The starting design is a nanobody for which the model finds no reliable position on its target, a PPOX class F420-dependent oxidoreductase from Chloroflexota. All structures and binding outcomes here are computed, not measured.

Target: MSGSPKPFVGLERQEYMSLTTFRKTGVPVSTPVWFAQAENRLYVLTDKKSGKVKRIRNNSAVTVAPCTSSGKLLGSAVEAQVRILPPEEESAAVRALNKKYSWKKKVFELMLVLQRSKRQNIYLEIVER

Starting nanobody: QVQLQESGGGLVQAGGSLRLSCAASGSTSDIIGTGWYRQAPGKQRELLASILSVGTTKYADSVKDRFTISRDNAKNTVYLQINSLKPEDTAVYYCNSLQLLPDISVRDYWGQGTQVTVSS

Numbering runs sequentially along each chain and follows no antibody scheme. Each round makes one mutation in the working design, the best so far, and is compared with it.

## Round 1: position 35

Binder G35, in CDR1, has no dependable contacts yet. What does G to E at position 35 do?

Result: Predicted affinity decreases. The nanobody still has no settled pose, so contacts cannot explain the loss. The glycine stays.

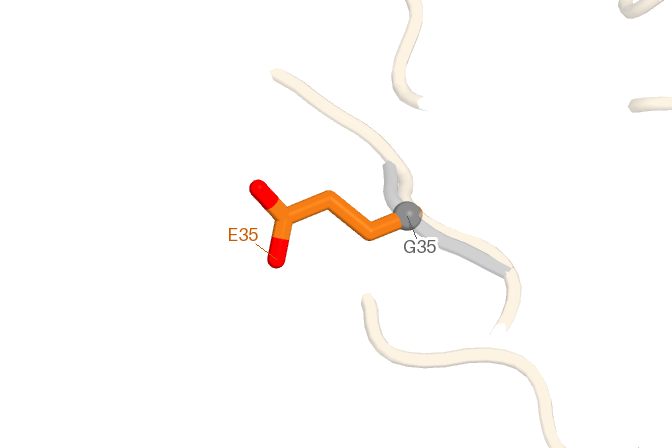
G to E at position 35, with the old binder laid onto the new pose and no target residue near enough to draw; close-ups show old side chains gray, new ones orange and target residues blue. These views use one predicted model apiece and draw its polar contacts as dashes; only those that persist from model to model count as bonds in the text.

## Round 2: position 33

Binder G33, also in CDR1, has no known partner. How does the much bulkier G to W at position 33 fare?

Result: The variant is less likely to bind, by the model, and is dropped. Its placement remains uncertain.

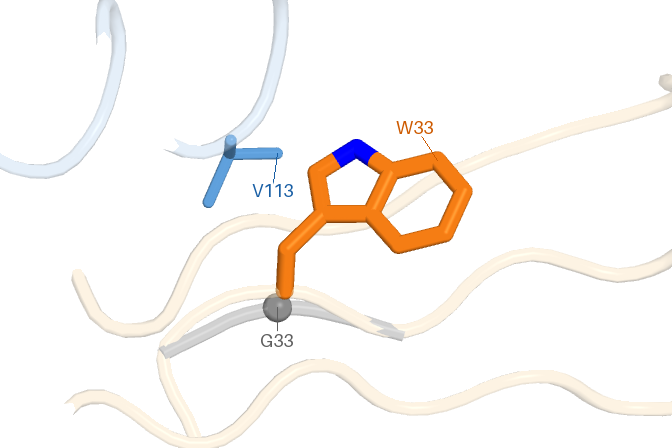
G to W at position 33 near target V113, with the old binder laid onto the new pose.

## Round 3: position 53

Binder S53, in CDR2, likewise has no assigned contacts. What follows from the hydrophobic substitution S to L at position 53?

Result: This is a predicted loss, with no trustworthy pose to interpret. Serine is retained.

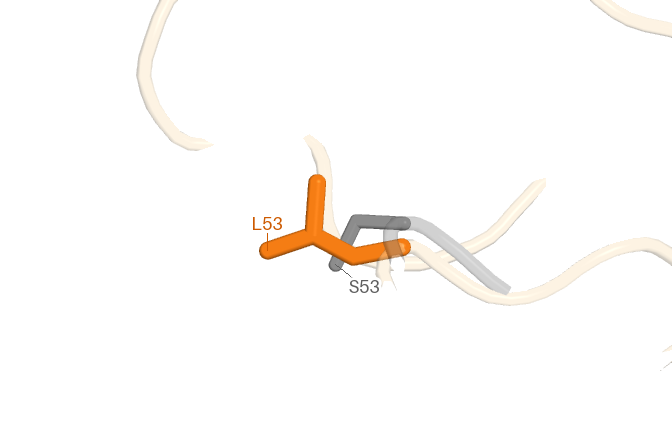
S to L at position 53, with the old binder laid onto the new pose and no target residue near enough to draw.

## Round 4: position 98

Binder L98 lies in CDR3, with its contacts undetermined. What is the effect of the polar substitution L to N at position 98?

Result: Predicted affinity is lower, and leucine stays. The pose is too uncertain to supply a reason.

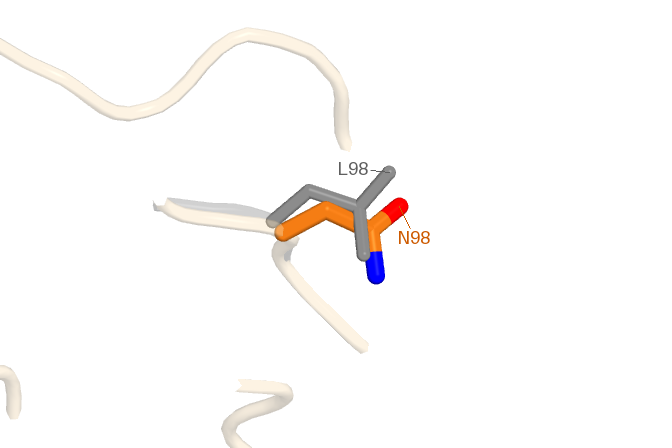
L to N at position 98, with the old binder laid onto the new pose and no target residue near enough to draw.

## Round 5: position 35

Binder G35 remains without a defined partner. How does an aromatic ring fare, with G to Y at position 35?

Result: The model gives a predicted loss and no settled pose. Neither glutamate nor tyrosine displaces glycine in the working design.

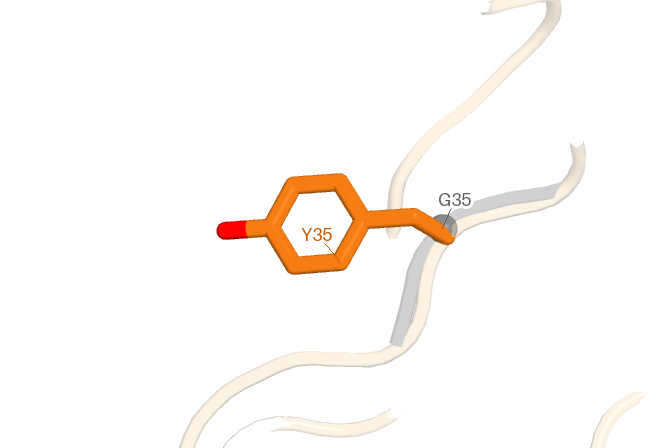
G to Y at position 35, with the old binder laid onto the new pose and no target residue near enough to draw.

## Round 6: position 103

Binder D103 is a negatively charged CDR3 residue with no established contacts. What does D to H at position 103 do?

Result: Predicted affinity increases, and the mutation is kept. The nanobody now has a pose that can be interpreted, although H103 makes no consistent contact. Removing the charge may help, but the contacts do not show why.

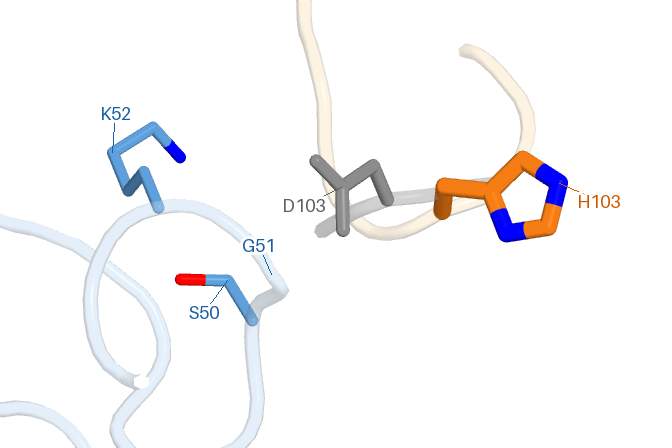
D to H at position 103, with target S50, G51 and K52.

## Round 7: position 50

Binder S50, in CDR2, rests against target W103. What happens with S to D at position 50?

Result: The design is more likely to bind, by the model, and D50 is carried forward. It rests against the same tryptophan. Nearby target lysines might favor a negative charge, but no salt bridge appears to support that idea.

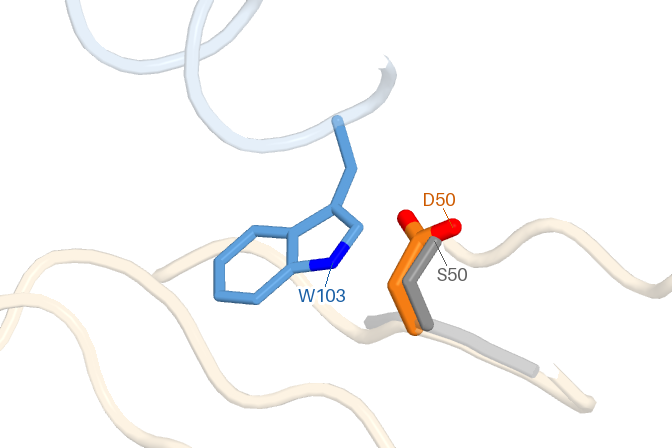
S to D at position 50, with target W103.

## Round 8: position 104

Binder I104, in CDR3, lies against target F108, L112 and R116. How does the polar substitution I to N at position 104 compare?

Result: It brings a predicted gain and joins the working design. N104 still touches F108 and L112 but exchanges R116 for target R119, while binder L100 gains contact with F108. An amide may suit this border between hydrophobic and charged residues better than a hydrocarbon does.

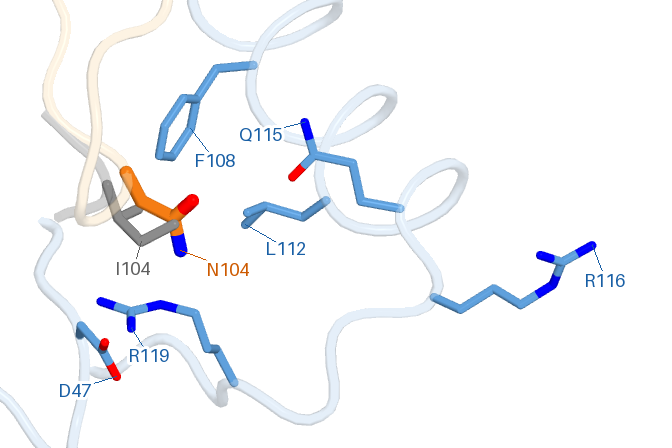
I to N at position 104, with target D47, F108, L112, Q115, R116 and R119.

## Round 9: position 106

Binder V106, in CDR3, sits against target W34 and F108. What comes of V to P at position 106?

Result: Predicted affinity is higher, so proline is kept. It retains both contacts, and its backbone hydrogen-bonds to target Y16. The backbone of binder N104 now bonds to target R119, while binder S105 touches target V33 and bonds to the W34 backbone.

Binder L52 loses target W103 and K106, and binder L100 loses target M111. Proline restricts the backbone, and it probably holds CDR3 in a shape whose new hydrogen bonds outweigh those losses.

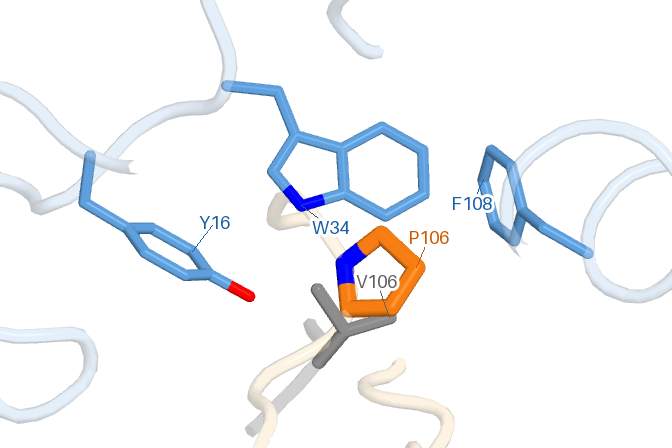
V to P at position 106, with target Y16, W34 and F108.

## Round 10: position 106

Binder P106 touches target W34 and F108 and bonds through its backbone to Y16. What does P to Y at position 106 change?

Result: Predicted affinity decreases sharply, and proline stays. Tyrosine touches all three aromatics and bonds to the W34 backbone, and binder D108 bonds to Y16. However, the backbone bond from position 106 disappears, along with the N104 and S105 contacts gained in round 9. Loop shape seems to matter more than added aromatic surface.

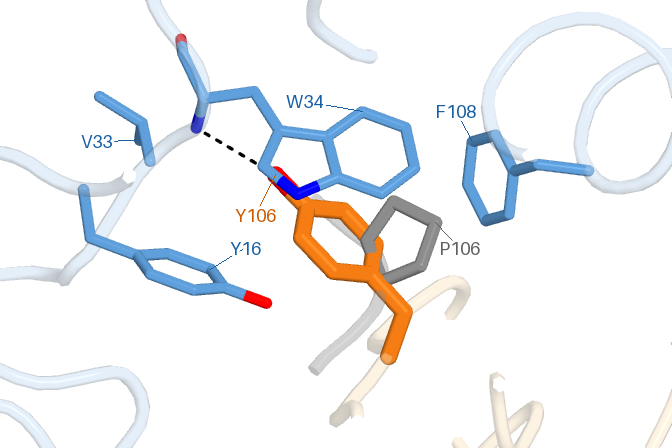
P to Y at position 106, with target Y16, V33, W34 and F108.

## Round 11: position 34

Binder T34, in CDR1, only grazes target W103. What is the effect of T to I at position 34?

Result: A large predicted loss follows, and the nanobody no longer has a reliable pose. Threonine is retained. Its slight contact does not explain so large an effect; it may instead support the shape of CDR1.

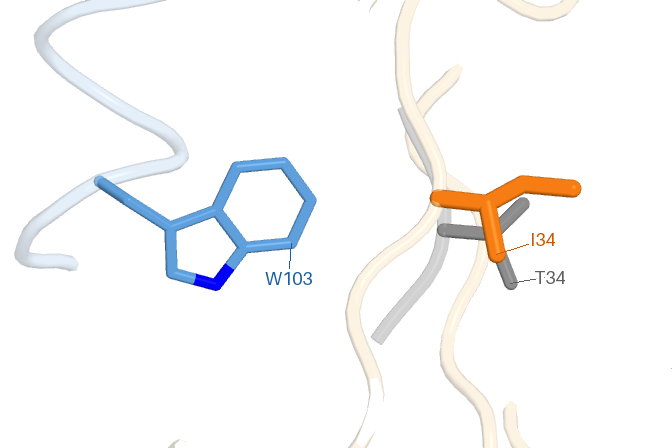
T to I at position 34, with target W103.

## Round 12: position 98

Binder L98 now nestles against target W34, W103 and K104. How does the shortening L to A at position 98 fare?

Result: The variant is much less likely to bind, by the model, and is discarded. Alanine keeps W103 and K104 and picks up target V107, but loses W34, and the pose shifts.

Binder D108 gains target Y16 and K104, and binder L100 moves from target F108 to M111. The N104 bond to R119 and the S105 contact with V33 are lost. Since asparagine also fared worse, this position probably needs leucine's hydrophobic bulk.

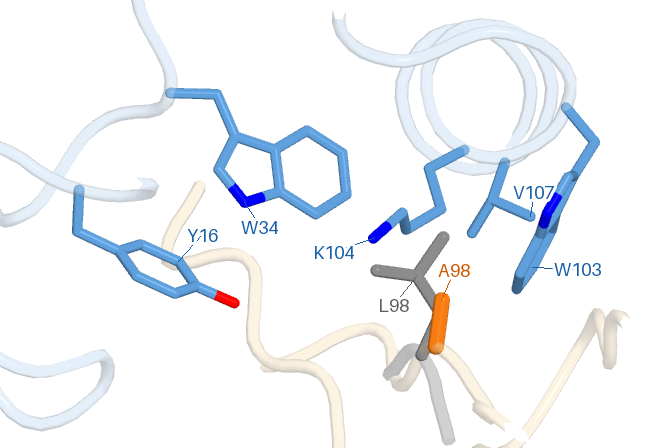
L to A at position 98, with target Y16, W34, W103, K104 and V107.

## Round 13: position 32

Binder I32, in CDR1, leans on V107 and M111 in a target helix. What follows from I to S at position 32?

Result: Predicted affinity is far lower, so isoleucine stays. Serine only brushes V107, and the nanobody shifts. Binder L98 and L100 gain contacts on that helix, but N104 and S105 lose their hold on target R119, V33 and the W34 backbone. A small polar side chain apparently cannot brace the binder against this hydrophobic surface.

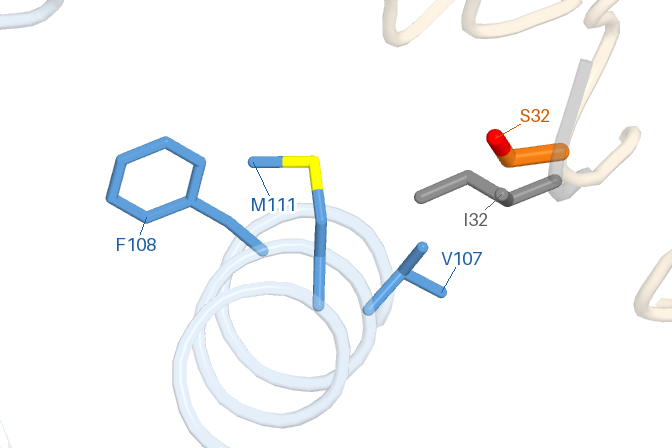
I to S at position 32, with target V107, F108 and M111.

## Round 14: position 33

In the current pose, binder G33 makes only a glancing contact with target W103. What does G to W at position 33 do in this setting?

Result: As in round 2, predicted affinity decreases and glycine remains. The tryptophan lies against target W103 and V107. Binder H103 gains target D47 and S50, and binder S105 bonds to the target L45 backbone.

However, binder I32 loses V107, and framework residues Y37 and L47 lose W103. The large ring may crowd out its neighbors or distort CDR1.

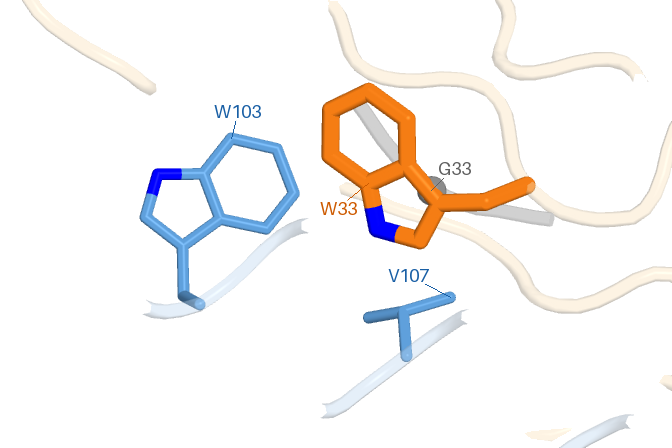
G to W at position 33, with target W103 and V107.

## Round 15: position 32

Binder I32 still contacts target V107 and M111. How does its isomer compare, with I to L at position 32?

Result: The predicted loss is large, and the mutation is rejected. Leucine touches the same two residues, and binder L98, L100 and D108 gain contacts. Yet the same N104 and S105 contacts vanish as with serine. Hydrophobicity alone is therefore unlikely to be enough: isoleucine's branching near the backbone may help set how the whole nanobody sits.

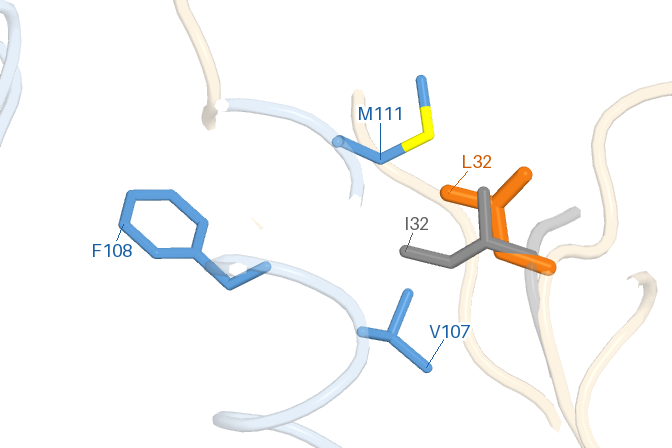
I to L at position 32, with target V107, F108 and M111.

## Round 16: position 96

Binder N96, at the base of CDR3, hydrogen-bonds to target K104. What happens with N to R at position 96?

Result: Predicted affinity decreases steeply and the pose becomes uncertain, so asparagine stays. Arginine probably fails because it puts a long, positively charged side chain beside a lysine, where asparagine could accept a hydrogen bond.

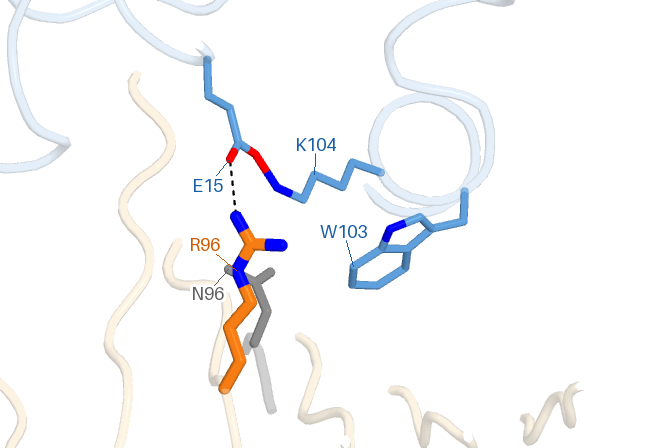
N to R at position 96, with target E15, W103 and K104.

## Round 17: position 52

Binder L52, in CDR2, touches target V107. What is the effect of L to Y at position 52?

Result: This is a predicted gain, and tyrosine enters the working design. It keeps V107 and also reaches target L110. Binder I32 gains target F108, while binder L98 loses target W103. The larger ring probably helps by covering more of the helix's hydrophobic face.

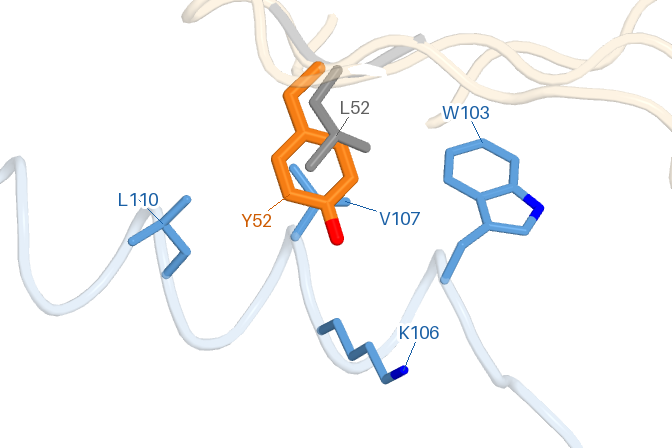
L to Y at position 52, with target W103, K106, V107 and L110.

## The final design

The best design overall combines S to D at position 50, L to Y at position 52, D to H at position 103, I to N at position 104 and V to P at position 106. Its predicted affinity is far higher than that of the starting design, and the model is confident of its interface.

Final nanobody: QVQLQESGGGLVQAGGSLRLSCAASGSTSDIIGTGWYRQAPGKQRELLADIYSVGTTKYADSVKDRFTISRDNAKNTVYLQINSLKPEDTAVYYCNSLQLLPHNSPRDYWGQGTQVTVSS

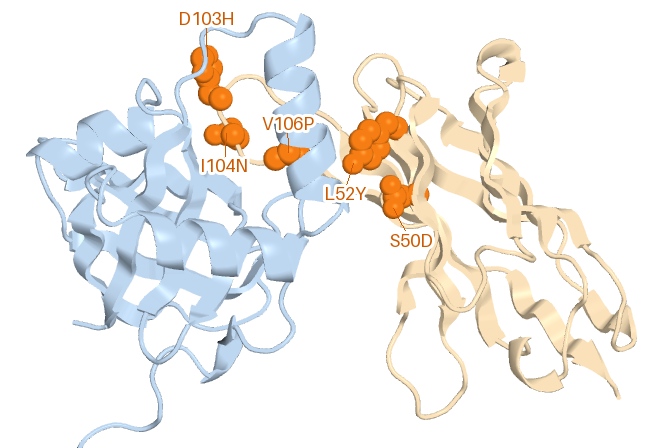
The final complex, with the target pale blue, the binder pale orange and side chains that differ from the start as orange spheres.

## What the target wants

The predictions favor hydrophobic cover for the target's helical face. Binder I32 meets V107, F108 and M111, Y52 meets V107 and L110, V54 meets L114, and L100 meets F108. Binder L98 adds bulk against target W34 and K104. Target W103 is held by binder L47 and D50 and a hydrogen bond from Y37.

Beside that face, the predictions favor a constrained CDR3 rich in hydrogen bonds. Binder P106 rests on target W34 and F108 and bonds through its backbone to Y16, while S105 bonds to the W34 backbone. In the final model, binder H103 bonds to target D47, and binder N104 to target K52 and R119. Target K104 pairs with a neutral acceptor, binder N96, and an acid, binder D108.

The predictions disfavor positive charge at binder position 96, small or polar residues at 98, tyrosine at 106 and tryptophan at 33. They also disfavor even modest changes to binder I32 or T34. Binder K58 remains near the like-charged target K106, an untested possible weakness. Above all, the model favors added contacts only when they leave the CDR3 hydrogen bonds and the hold on target W103 largely intact.